# Designing a minibinder for ribosomal protein bS20

How can a small protein grip a surface crowded with positive charge? The site considered here, on small ribosomal subunit protein bS20 from an FCB group bacterium, is mostly helical and rich in arginine and lysine. These side chains have charged tips on flexible hydrocarbon stems, and a few nonpolar residues lie among them. A binder must bring suitable chemistry to each part.

The target sequence is: MAYPLSTKKRIRQAEKSNRRNRHYKSLVRTEIKKFMATESRESGQEKLKKIYSLVDKVAQKGILHKNRAADIKSRLSRHLNTLN

The starting binder, 94 residues long, is: SEEEEEEEARIKLKKLFKLALLIMIKIEILLKKEDADLEKIQKLLKQADDILDVIEDILFASYPDFDELDKKFGKASKRHQKLRKKILKKIDKQ

All structures and binding outcomes here are computed, and none has been tested experimentally. Each round makes its changes to the best design so far and is compared with it.

## Round 1: E56K

What happens to binding in the E56K variant? It is predicted to fall sharply. E56, on the binder's second helix, forms salt bridges with the target's R22, K25 and R29 and rests against the last two. Lysine puts a positive charge into this cluster, probably turning attraction into repulsion. The variant cannot be placed reliably on the target, and the starting design stays.

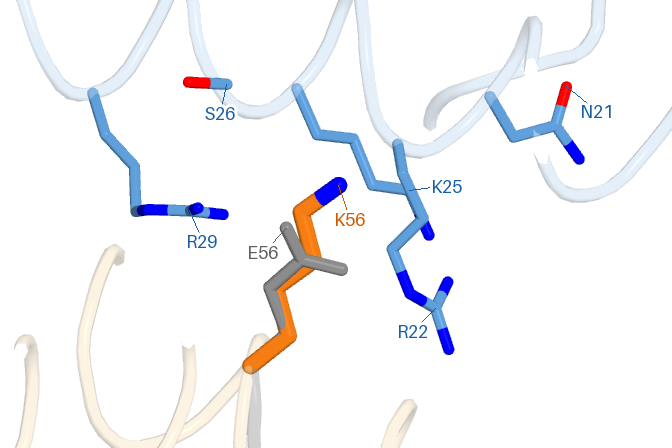
E56K overlaid on the earlier pose near target R22, K25 and R29, with the old side chain gray, the new one orange and target residues blue. In every panel, a dashed line is a polar contact in that particular model; the text follows the consensus of the predictions, so the two can differ.

## Round 2: F60Y/P64V

Should F60Y/P64V be considered a gain-of-binding variant? No, it is expected to lose a great deal of binding. The binder's F60, late in helix 2, nestles among target K25, V28, R29, L64, R68 and I72, while P64 in the following loop meets target M36. Tyrosine adds a hydroxyl that may be hard to bury, and valine removes proline's restraint on the backbone. With no dependable model of the complex, either could be responsible. Both are dropped.

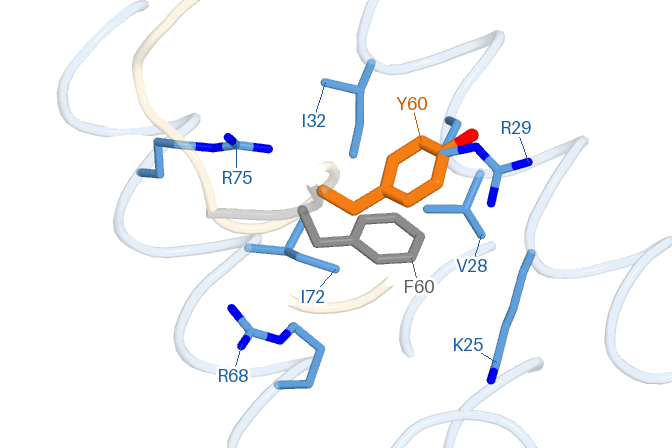
F60Y overlaid on the earlier pose, with target residues including K25, V28, R29 and I72.

## Round 3: S77N/D92S

If the binder carried S77N/D92S, would its binding get stronger? No, it would likely weaken. On binder helix 3, S77 hydrogen-bonds to target R22 and D92 forms a salt bridge with target R12. Serine cannot supply that charge, and the larger asparagine may not fit where S77 does. The variant's placement is uncertain, so these remain inferences, and the starting design stands.

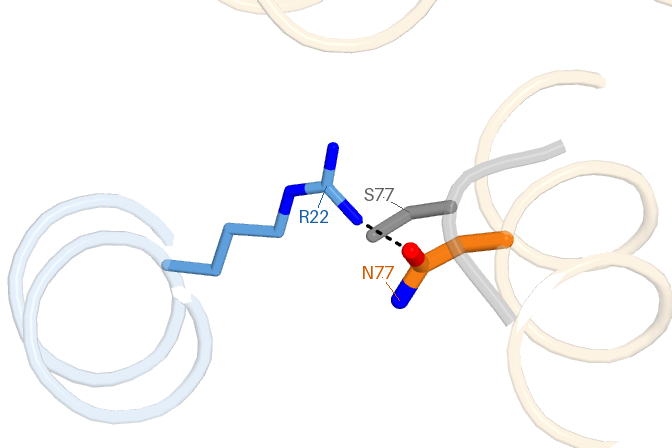
S77N beside target R22.

## Round 4: F60I

What happens to binding in the F60I variant? It likely goes up. Isoleucine keeps only the contacts with target K25 and I72 from phenylalanine's wider set, while the binder's Y63 gains a hydrogen bond to target R75. A smaller, still nonpolar side chain may let the helix end settle more comfortably, although the contacts alone do not explain the gain. F60I is carried forward.

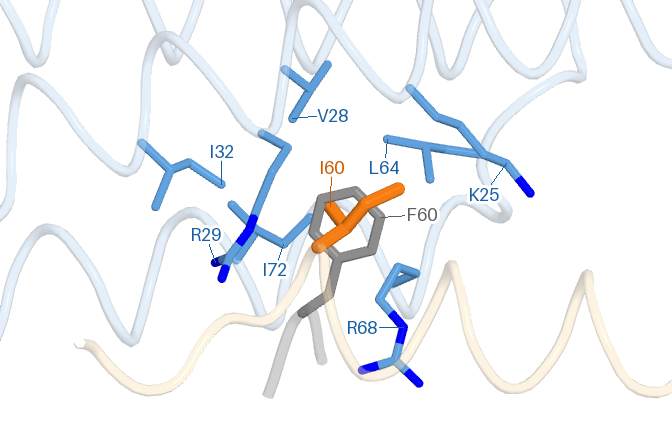
F60I among target K25, V28, R29, I32, L64, R68 and I72.

## Round 5: D49N

Should D49N be considered a gain-of-binding variant? Yes, it is predicted to gain binding. In the best design so far, D49 on helix 2 hydrogen-bonds to target N18. Asparagine reaches both N18 and R22, and the binder's E56 now also lies against R22. An amide can both donate and accept hydrogen bonds, which may suit this spot better than a charge does. D49N is kept.

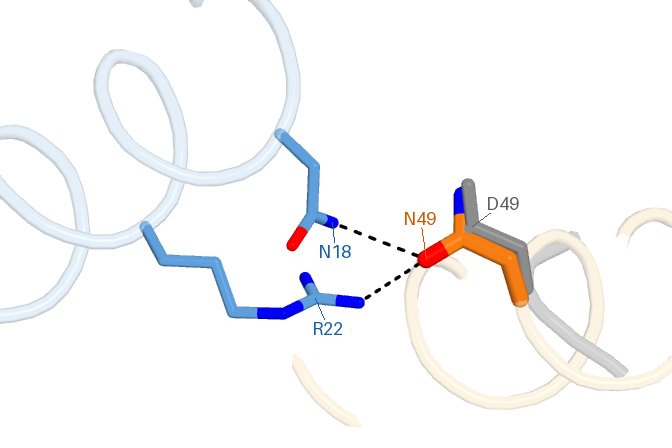
D49N with target N18 and R22.

## Round 6: I60D

If the binder carried I60D, would its binding get stronger? No, it is expected to become much weaker. The binder's I60 rests against target K25, close to nonpolar V28 and I72. Aspartate might seem a natural partner for lysine, but it offers little nonpolar surface and is costly to shield from water. No reliable bound arrangement emerges, and I60 stays.

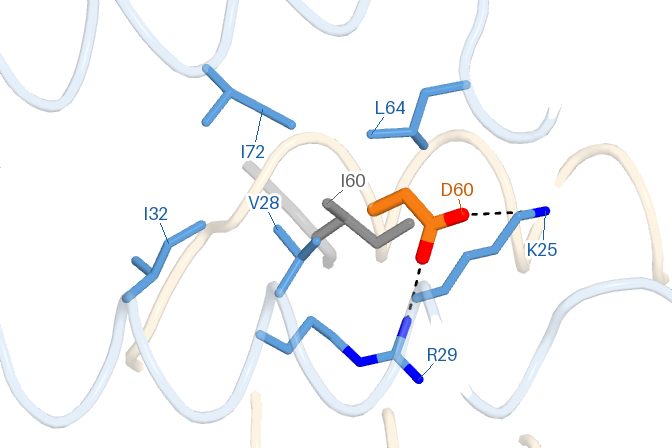
I60D near target K25, V28, R29 and I72.

## Round 7: Y63D/R84A

What happens to binding in the Y63D/R84A variant? It likely improves. Binder loop position 63 keeps its backbone hydrogen bond to target R29. On helix 3, R84 touches target I11 and E15, whereas alanine touches only E15, and the binder's N49 comes to rest against target N18. Both changes make the binder more negative, which plausibly suits this target, but their effects cannot be separated. Both are carried forward.

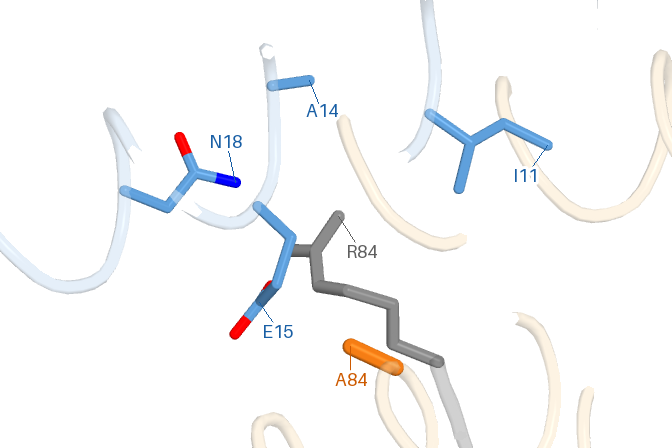
R84A with target I11, A14, E15 and N18.

## Round 8: E39K/D92N

Should E39K/D92N be considered a gain-of-binding variant? No, a large loss is predicted. E39 on binder helix 2 only grazes target T7 and R10, while D92 pairs with target R12. The changes reverse one negative charge and erase another, and the complex can no longer be modeled with confidence. Both variants that remove D92 fare worse, hinting that its salt bridge matters, though each includes a second change. The pair is set aside.

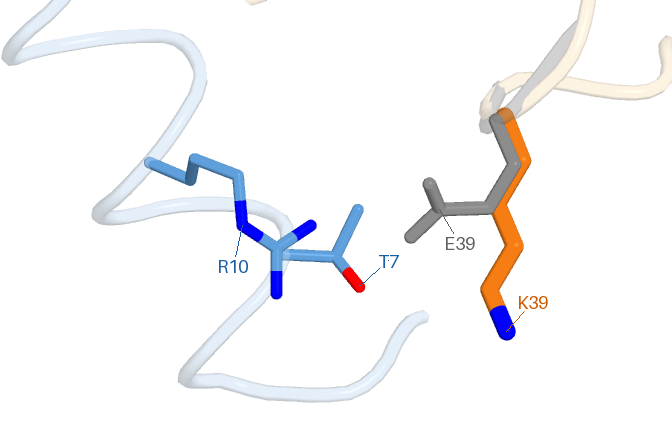
E39K overlaid on the earlier pose near target T7 and R10.

## Round 9: E56D/D57K

If the binder carried E56D/D57K, would its binding get stronger? No, it would likely weaken greatly. The binder's E56 forms a salt bridge with target R22, lies along K25 and hydrogen-bonds to the backbone of S26. Its neighbor D57 pairs with K25. Aspartate at 56 keeps the charge but shortens the reach, and lysine at 57 would face another lysine. Either could disrupt the fit, and the variant finds no trustworthy position. Neither is kept.

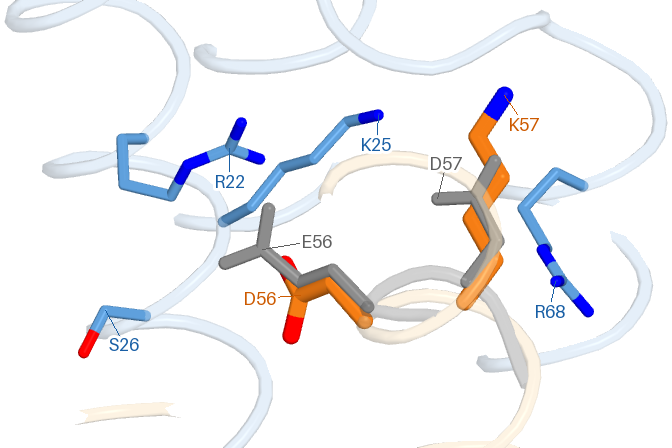
E56D and D57K overlaid on the earlier pose, with target R22, K25, S26 and R68.

## Round 10: Q42E/I91L

What happens to binding in the Q42E/I91L variant? It is predicted to rise. Q42 on binder helix 2 lies against target R10 and I11. Glutamate, similar in shape, keeps those contacts, reaches T7 and adds a salt bridge with R10. On helix 3, L91 still touches target K8 but loses isoleucine's contact with I11 and its backbone hydrogen bond to K8. The new salt bridge is a plausible cause, though untested alone. Both changes join the best design so far.

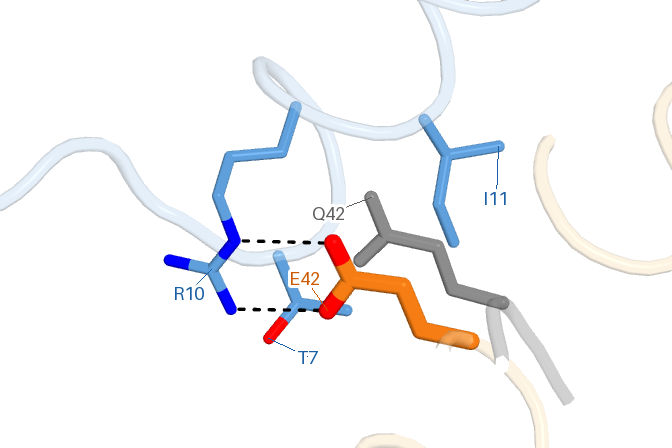
Q42E with target T7, R10 and I11.

## Round 11: P64G/D70E

Should P64G/D70E be considered a gain-of-binding variant? No, predicted binding is about unchanged. Glycine loses the binder loop's contact with target M36. On helix 3, D70 bridges target R29 and K33, while glutamate holds only K33. New contacts from the binder's N49 to target N18 and R22, and from I60 to R29, may compensate. The best design so far remains.

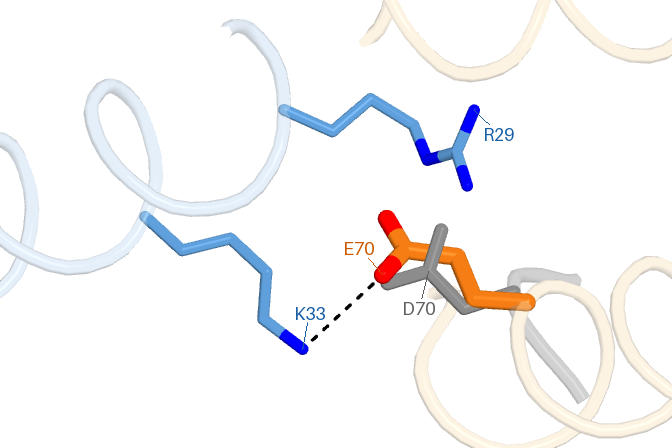
D70E with target R29 and K33.

## Round 12: I23V/Q81N

If the binder carried I23V/Q81N, would its binding get stronger? No, it would likely stay about the same. Position 23 on binder helix 1 makes no lasting target contact with either residue. Q81 on helix 3 brushes target E15 and R19, and asparagine brushes only E15. Conservative changes away from the main contacts appear to be tolerated, but neither is adopted.

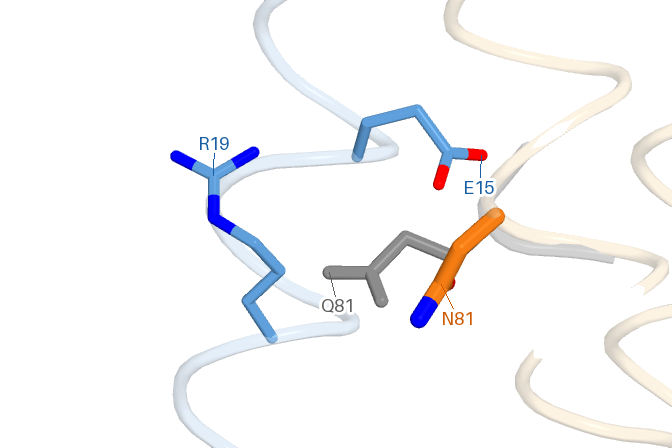
Q81N near target E15 and R19.

## Round 13: L45E/F66R

What happens to binding in the L45E/F66R variant? It likely drops steeply. L45 on binder helix 2 only skims target I11, and glutamate skims N18 instead. Position 66 on helix 3 lightly touches target R29 before and after. Elsewhere, the binder's A84 and L88 lose contact with target E15 and K8, respectively. These modest shifts hardly explain the drop. Replacing two hydrophobic residues with charged ones may unsettle the binder's own fold, and R66 may repel R29. Both are rejected.

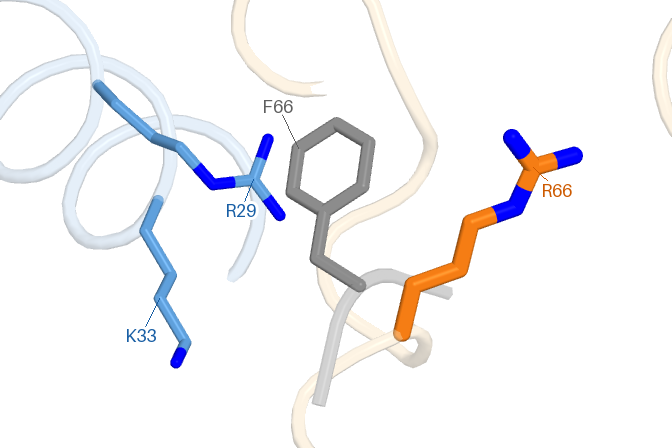
F66R near target R29 and K33.

## Round 14: D53Q/I60D

Should D53Q/I60D be considered a gain-of-binding variant? No, it is expected to bind far more weakly. On binder helix 2, glutamine gives up D53's salt bridge with target R22. D60 forms salt bridges with target K25 and R29 but loses I60's contact with I72 and its backbone hydrogen bond to R75. The binder's P64 and D70 also lose contact with target M36 and K33, respectively. I60D alone already fared poorly, suggesting that new salt bridges cannot replace nonpolar contact here. Neither change is kept.

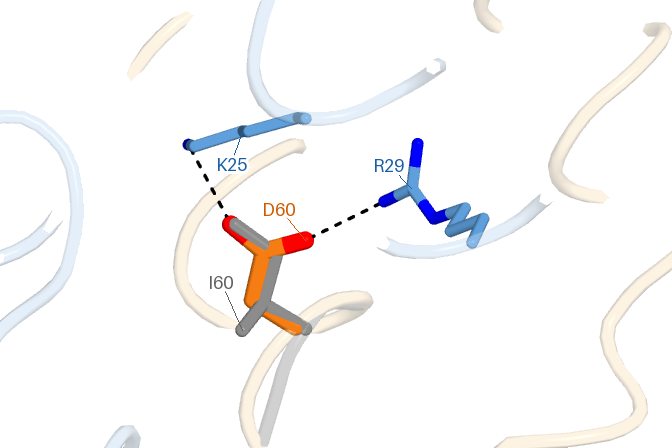
I60D with target K25 and R29, the earlier binder overlaid on the new pose.

## Round 15: F73E/Q81R

If the binder carried F73E/Q81R, would its binding get stronger? No, it is predicted to weaken. On binder helix 3, F73 lies against target R22. Glutamate forms a salt bridge there instead, but the binder's D53 loses its own bridge to R22, so one partner seems merely to replace another. R81 presses against target R19, bringing like charges together where glutamine made only slight contact. Either effect could contribute, and both changes are dropped.

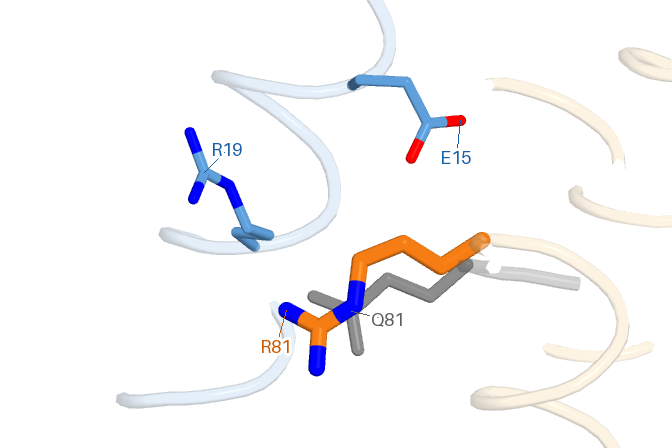
Q81R with target E15 and R19.

## Round 16: E56K/S62L

What happens to binding in the E56K/S62L variant? It likely falls a long way. The binder's K56 still lies against target K25 but loses glutamate's salt bridge with R22. In the loop, S62 grazes target R75, whereas L62 makes a backbone hydrogen bond to R29. The result echoes round 1, pointing again to the charge reversal, although S62L is never tested alone. The pair is discarded.

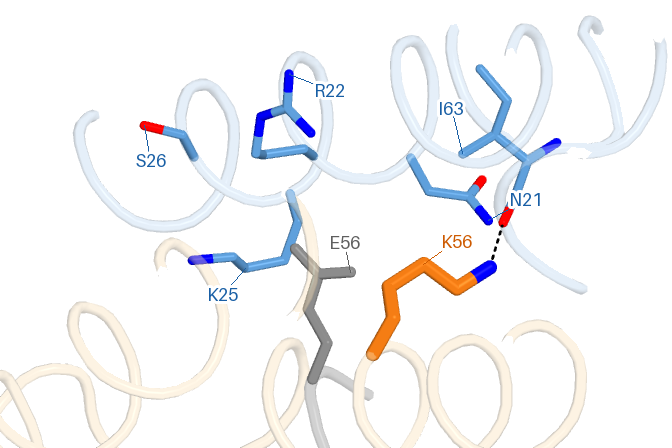
E56K with target residues including R22, K25 and S26.

## The resulting design

The best design overall comes from round 10 and carries Q42E/D49N/F60I/Y63D/R84A/I91L. It is predicted to bind far better than the start, with a confidently modeled interface.

Its sequence is: SEEEEEEEARIKLKKLFKLALLIMIKIEILLKKEDADLEKIEKLLKQANDILDVIEDILIASDPDFDELDKKFGKASKRHQKLAKKILKKLDKQ

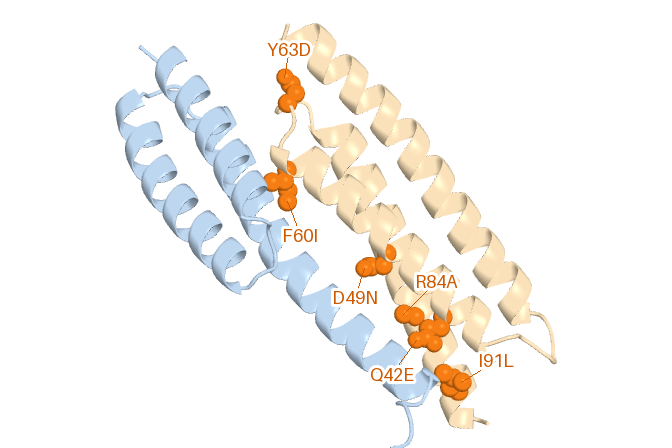
The final complex, with the target pale blue, the binder pale orange and side chains that differ from the start as orange spheres.

## What this target wants from a binder

The predictions favor acidic side chains along binder helices 2 and 3, each facing a basic partner. The binder's D53 and E56 meet target R22, D57 meets K25, and D67 and D70 serve the K33 and R29 patch. Toward the target's N-terminus, the binder's E42 pairs with R10 and D92 with K8 and R12. Of these positions, only 56 is tested alone, and it strongly prefers glutamate to lysine.

Uncharged residues matter too. At binder position 49, the models favor asparagine, which hydrogen-bonds to target N18 and R22. At 60 they favor isoleucine, against target K25 and I72, over phenylalanine and especially aspartate. The binder's F73 covers target R22, while L88 and L91 provide nonpolar contact around target K8, I11 and R12.

The predictions argue against adding lysine or arginine opposite the target's basic residues, removing established salt bridges, and placing aspartate at 60. More tentatively, they discourage exchanging the binder's hydrophobic L45, F66 and F73 for charged residues, even where a new salt bridge results.